Client: The target is Anaphase-promoting complex subunit 4 WD40 domain-containing protein: MQHSSYHKKQVRMGLVLSSILLTGDEEELVLFWNKDKVRRYQIPVNRGDIVGRKLVIAGFDNRIRIYDVHSETGLQKVHVFVGHIMNIYNLMVIDDGIFASYSYDGTIRWWNIQVKTCFSFFNVLNV

The starting antibody Fv, with heavy (HC) and light (LC) chains each numbered sequentially: VH: EVQLQQSGAELVKPGASVKLSCTASGFDPDTFVMHWVKQRPEQGLEWIGRINLLRGYTKYDPKFQGKATITADTSSNSAYLQLSSLTSEDTAVYYCSRQTEDGQLEYWGQGTLVTVSA VL: DIQMTQSPSSLSASLGGKVTITCKASQDIGNFLAWYQHKPGKGPRLLIHYTDELRPGIPSRFSGSGSGRDYSFSISNLEPEDIATYYCLQFESGYTFGGGTKLEIK

Co-folded model of the target and the binder:
């Protein structure tokens, strides 16, 4: 199996959900079940994590995308969180279905996937 | 609804260069990749290459390396195809296509006819 | 770079019949193969993704199969609306269209 067949850029994310390997680089996201079943998505990945059994992706457009990962059919987009105005450089799982995002816009935002809201934020950079 | 508008037909001489444009209208924040496809008269489709509008990364079919240059202007939601050193082999309709996240060429422009004639 | 050889280049068939189109890749492309329908004056239309997965809204009389280097596409119960040119597309490494198959209904 050839690693170059899936990613040409530095892998920025490697996760497992429901026996599916999820890998991402700055151009694409790959779902790998086995050598005979692979799906490729043109979804740029800067950071990614699993929150509440959903895939959470921070790309390069200041938005956070939430996907269901279906065992047979792959990704289904659930929601897009908007709020940050500069690149997101980190994600942190807080609780089941709750995560935080850290942006160069100087804010940290808390998000609830179940109700699809930003329920808190504050400025952390005063430099 | 996403729509792709391509620049108008071009009549050019051999050896010249031409730059075609493709502008997306309508909103789709999830499609970042624009493709260019060539169709010669009564021939099939040929993939030229693609560009990631967000990151600027390009990929080309080896047959178009050195012939085609794909660029983008994210502020205008536009992609461009420049063809250099034109010959009669470059006479074709050139399509832009905007792909979906799952890699499909779903949205297509109307095509731009380039005619290379002495 | 990956070459795609599509056969036949043209077909003529009767309404209600069945046709099969094949594509052969120059190397193993796994399940990274799609089938498109192209009618004059319109952009190509995706029919089948990942070798055998029908897109939503595509009739079940369209089907795909294959693996490795060898792929097939079939249309059963042919209807007049099926007059078009059909292309396979590999997307394992770059994108390569097959040469196309022009379908006519007699």

Consultant: Every structure and effect on binding here is a model's prediction, not a measurement.

Client: The first trial is HC Y57W + LC Y50A. HC Y57 touches target K9, E26 and E27; LC Y50 packs against target R39 and hydrogen-bonds to the R40 backbone. Gain or loss?

Consultant: A predicted loss, with no reliable pose. Alanine gives up both ring and hydroxyl, but either edit could be responsible.

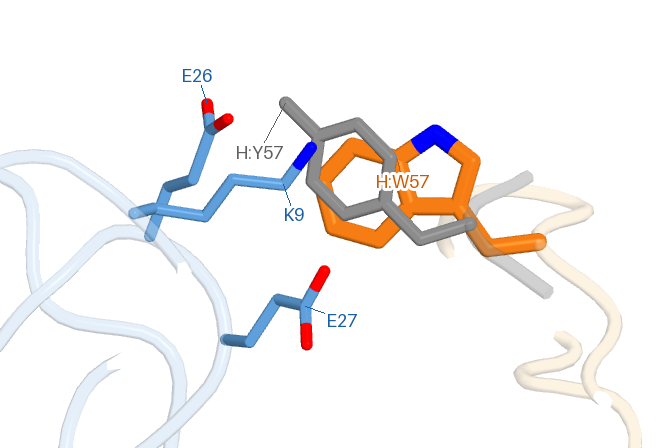
HC Y57W, old side chain gray and new orange, with target K9, E26 and E27 in blue. Each close-up shows one of several predicted models, with close polar atoms joined by dashes; the text counts only contacts that most of the models share.

Client: What is the net effect of LC Y50H alone, at that same R39 and R40 contact?

Consultant: A net loss in predicted binding, and the placement becomes uncertain. Histidine's shorter side chain may not reach the target backbone.

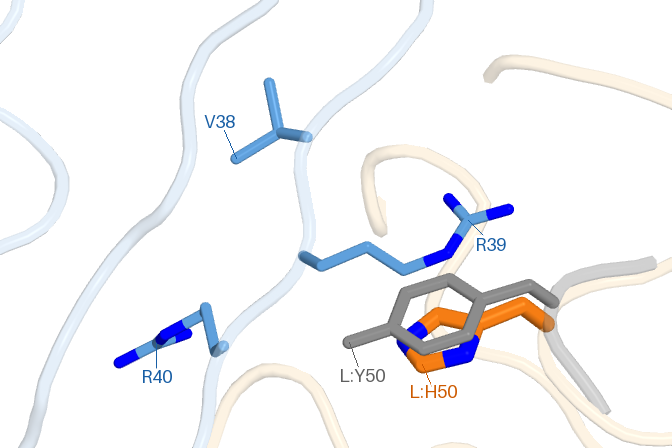
LC Y50H beside target V38, R39 and R40.

Client: HC D102 rests against target Y41. Could D102Q weaken the interaction?

Consultant: Unlikely; predicted binding stays similar. Glutamine still meets Y41, suggesting the charge is dispensable, though HC P29 and F32 lose contacts with target R65 and P44 respectively. We keep the template, our best design so far.

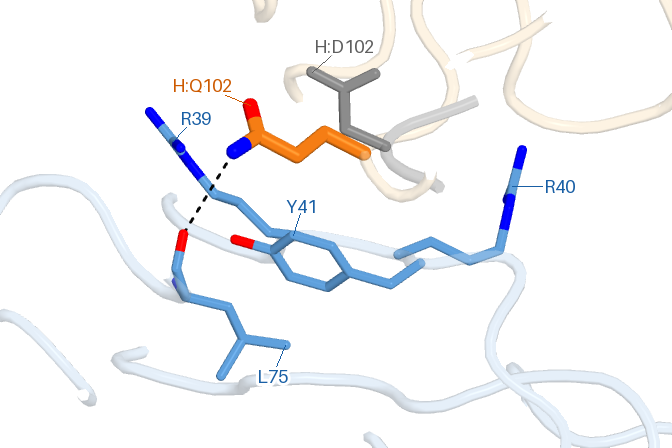
HC D102Q near target R40 and Y41.

Client: HC L54 touches target D61, while HC R55 salt-bridges target E26 and leans on F60. Is L54H + R55W a gain or a loss?

Consultant: Seemingly a loss, as the model cannot settle on a pose. Tryptophan cannot replace the salt bridge, though the histidine may also contribute.

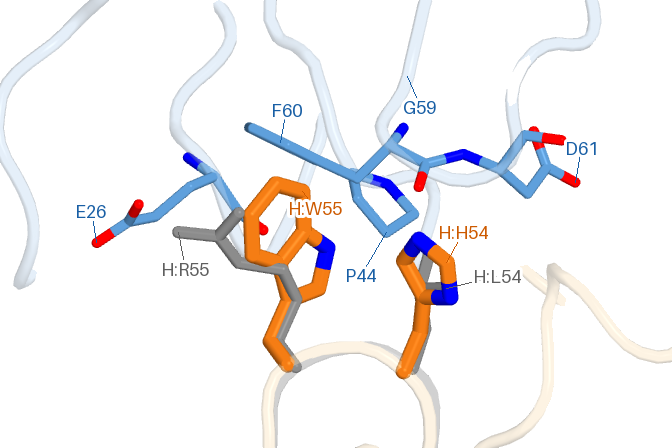
HC L54H + R55W overlaid on the earlier pose, near target E26, F60 and D61.

Client: What does LC Y50E do overall, replacing the tyrosine against target R39 and R40?

Consultant: Predicted binding falls, with no dependable pose. An acid beside arginines sounds attractive, but the tyrosine's shape and hydrogen bond probably matter more.

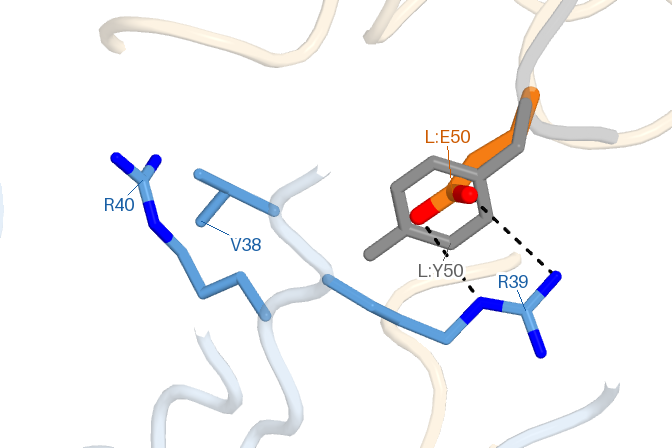
LC Y50E beside target V38, R39 and R40.

Client: HC E101 touches target I43, hydrogen-bonds to Y67, salt-bridges K77 and pairs backbones with Q42. HC R55 holds target E26. Could R55I + E101R weaken binding?

Consultant: Yes, the model expects so, and finds no convincing pose. Two salt bridges are forfeited and a positive charge may face K77, but the edits' effects cannot be separated.

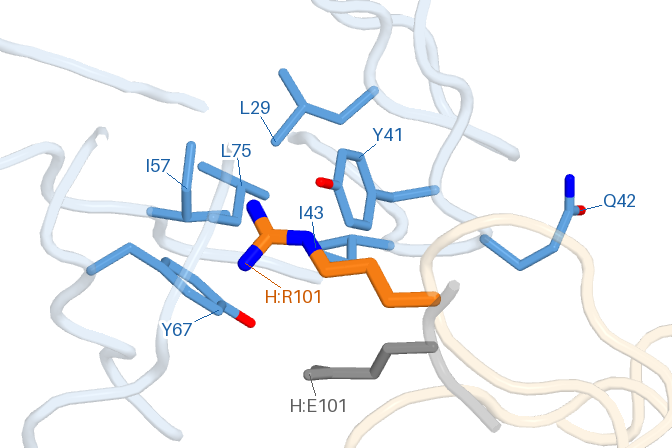
HC E101R overlaid on the earlier pose, near target Q42, I43 and Y67.

Client: LC E53 forms a salt bridge with target R39. How do you judge E53Y?

Consultant: A predicted loss, leaving the pose unresolved. A ring apparently cannot substitute for that charge pair.

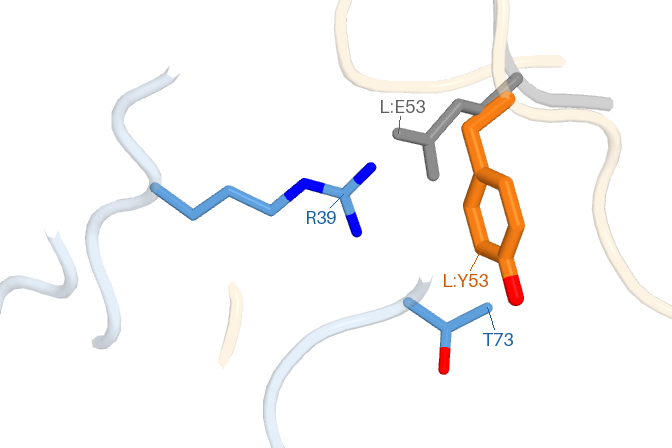
LC E53Y with target R39 and T73.

Client: HC D30 salt-bridges target R65 and K77, and HC D102 touches target Y41. What is the net effect of D30K + D102G?

Consultant: A net predicted loss, without a trustworthy pose. Lysine could repel those basic residues, while glycine removes packing and may loosen the loop. Either might hurt.

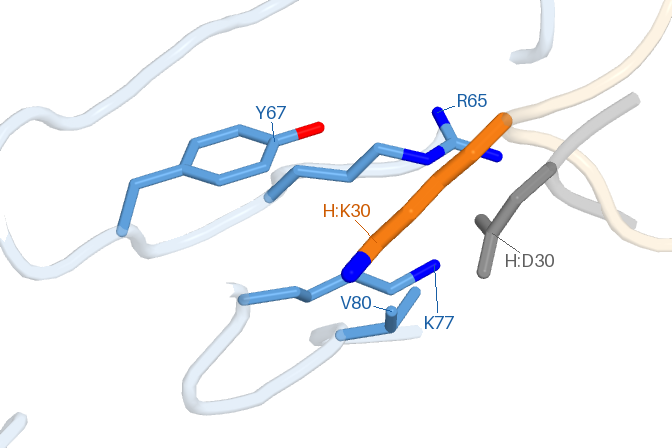
HC D30K overlaid on the earlier pose, near target R65 and K77.

Client: HC Y57 contacts target K9, E26 and E27; LC F32 sits against target Y6, V38 and R40. Could HC Y57R + LC F32L weaken things?

Consultant: Unlikely; the prediction is about level. Arginine trades the tyrosine's contacts for a salt bridge to E26, and leucine keeps Y6 and R40 but misses V38. HC F32 also leaves target R65. Gains and losses may cancel, and the template stands.

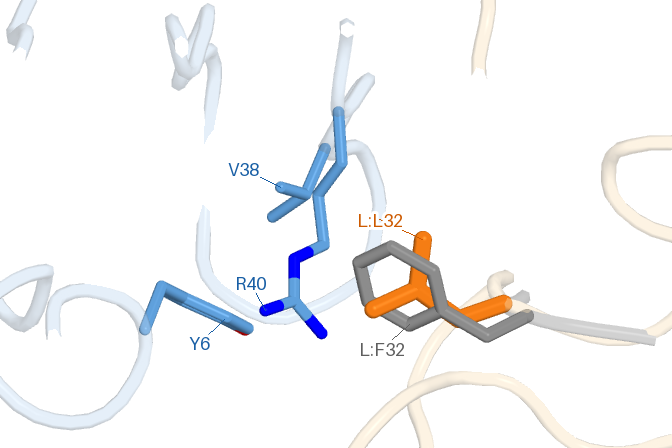
LC F32L with target Y6, V38 and R40.

Client: And LC F32W alone, among those same three target residues: gain or loss?

Consultant: Seemingly a loss, with no clear modelled pose. The double ring may be too bulky there.

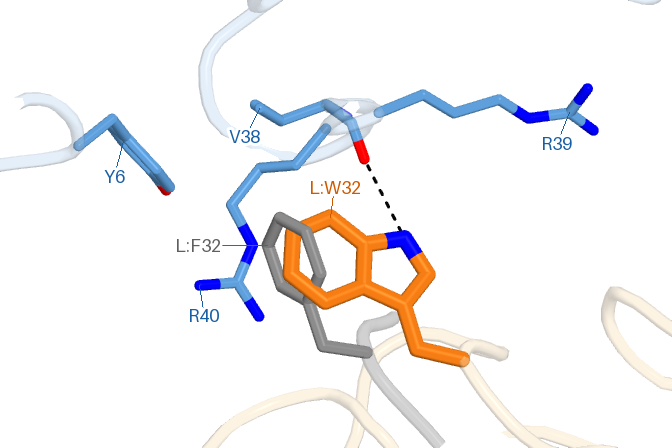
LC F32W with target Y6, V38 and R40.

Client: What comes of HC E101P, at the glutamate engaging target Q42, I43, Y67 and K77?

Consultant: Weaker predicted binding and an uncertain pose. Proline lacks both the acid and a backbone NH, so it probably disrupts side-chain and backbone bonds together.

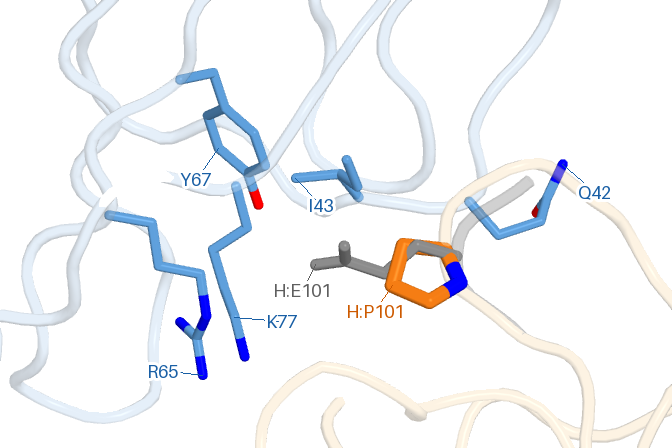
HC E101P near target Q42, Y67 and K77.

Client: Could HC R55I + E101Q weaken binding? The old residues pair with target E26 and K77 respectively.

Consultant: Yes, it likely does; no firm pose emerges from the model. Glutamine keeps glutamate's shape without its charge, which hints that charge matters, but R55I clouds that inference.

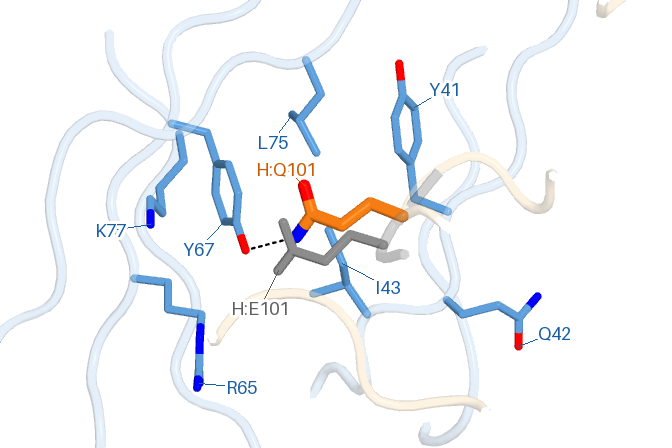
HC E101Q near target Q42, Y67 and K77.

Client: HC T31 has no consistent target contact, and HC Y57 touches target K9 and E27 and hydrogen-bonds to E26. Is T31D + Y57W a gain or a loss?

Consultant: A predicted gain, and our new template. D31 makes no steady contact either, and W57 packs only against E27. HC D28 gains a salt bridge to target K77, while HC P29 and F32 lose target R65 and HC L54 loses D61. These contacts do not explain the gain or single out an edit. Still, W57 is tolerable here, which points to LC Y50A in the first trial.

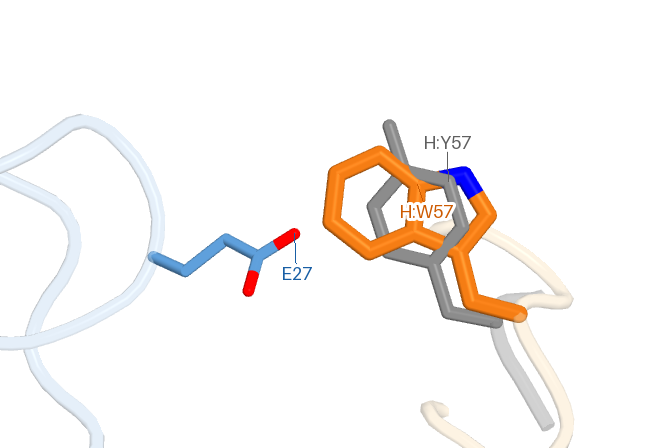
HC Y57W beside target E27, with the old binder overlaid on the new pose.

Client: LC F91 hydrogen-bonds to target R40 through its backbone. What is the net effect of F91W?

Consultant: A net gain in predicted binding, so it joins the template. Tryptophan keeps the bond and adds packing against R40, plausibly because a broad ring suits arginine's flat, charged end. HC R50 also gains a salt bridge to target E27 and HC W57 reaches E26, while LC F32 loses target Y6.

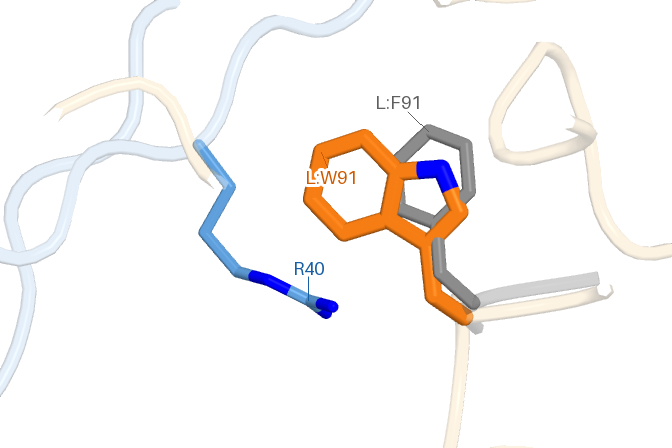
LC F91W with target R40.

Client: HC G103 only grazes target R40, and LC Y50 holds R39 and the R40 backbone. Could HC G103L + LC Y50F weaken the interaction?

Consultant: Yes, the predicted loss is large, with no credible pose. Phenylalanine lacks the hydroxyl, and leucine may crowd the interface or strain the loop. The blame cannot be divided.

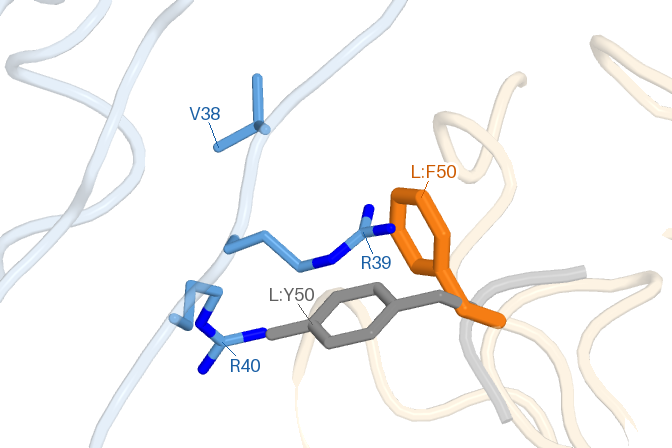
LC Y50F beside target V38, R39 and R40.

Client: LC F32 now packs against target V38 and R40. Which way does F32E go?

Consultant: Toward a large predicted loss. Glutamate salt-bridges R40, but the ring's packing disappears, LC W91 comes off R40, and contacts with target D36 and Q42 go. HC R55 and K59 pick up target F60 and E27 respectively, without rescuing it. Nonpolar packing seems worth more here than a charge pair.

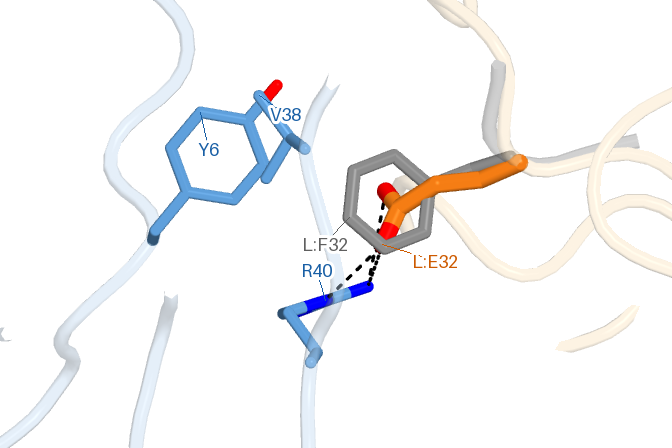
LC F32E with target Y6, V38 and R40.

Client: In the template, HC K59 has no steady contact, and LC E92 bonds to target R40 through its backbone. What does HC K59R + LC E92Y do overall?

Consultant: It gives a net predicted gain, and both edits carry forward. R59 salt-bridges target E27. Y92 keeps the backbone bond, packs against target M1 and Y6, and hydrogen-bonds to S5, while LC F32 regains Y6. Arginine's reach and tyrosine's added surface could each help; neither is isolated.

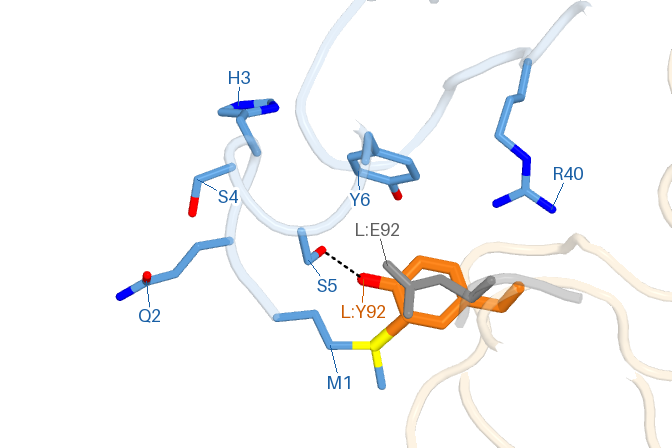
LC E92Y with target M1, S5, Y6 and R40.

Client: Which design is best overall?

Consultant: That one, carrying HC T31D + Y57W + K59R and LC F91W + E92Y. It is predicted to bind far better than the start, with a confidently modelled interface: VH: EVQLQQSGAELVKPGASVKLSCTASGFDPDDFVMHWVKQRPEQGLEWIGRINLLRGWTRYDPKFQGKATITADTSSNSAYLQLSSLTSEDTAVYYCSRQTEDGQLEYWGQGTLVTVSA VL: DIQMTQSPSSLSASLGGKVTITCKASQDIGNFLAWYQHKPGKGPRLLIHYTDELRPGIPSRFSGSGSGRDYSFSISNLEPEDIATYYCLQWYSGYTFGGGTKLEIK

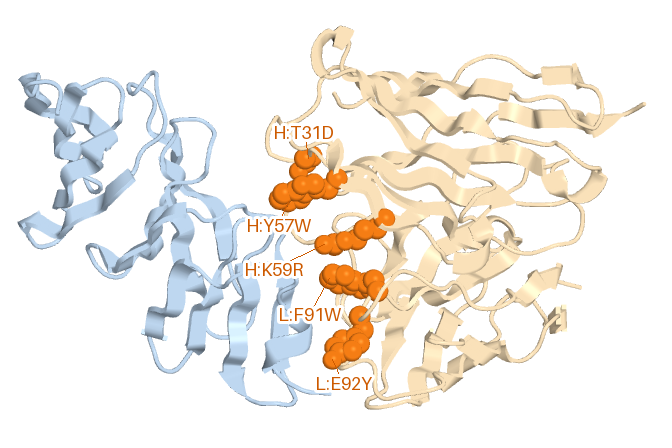
The final complex, target pale blue and binder pale orange, with changed side chains as orange spheres.

Client: What does this target want from a binder?

Consultant: The predictions favor rings around target V38 to R40 and the nearby N-terminus: tryptophan at LC 91, tyrosine at LC 50, and a medium-sized nonpolar residue such as phenylalanine at LC 32. Tyrosine at LC 92 extends that patch, though its evidence comes from a paired edit.

Elsewhere they favor complementary charges. LC E53 meets target R39, and HC D30 meets R65 and K77. HC E101 also pairs with K77 while bonding to Y67 and the Q42 backbone. Arginines at HC 50, 55 and 59 face target E26 and E27, with HC W57 packed alongside. HC 102 accepts aspartate or glutamine.

They disfavor replacing LC Y50 or E53, tryptophan at LC 32, proline at HC 101 and, less certainly, removing or reversing the HC charges at 30, 55 and 101. Avoid swapping a well-packed ring for an acid just because an arginine is near: predicted binding falls at both LC 32 and LC 50.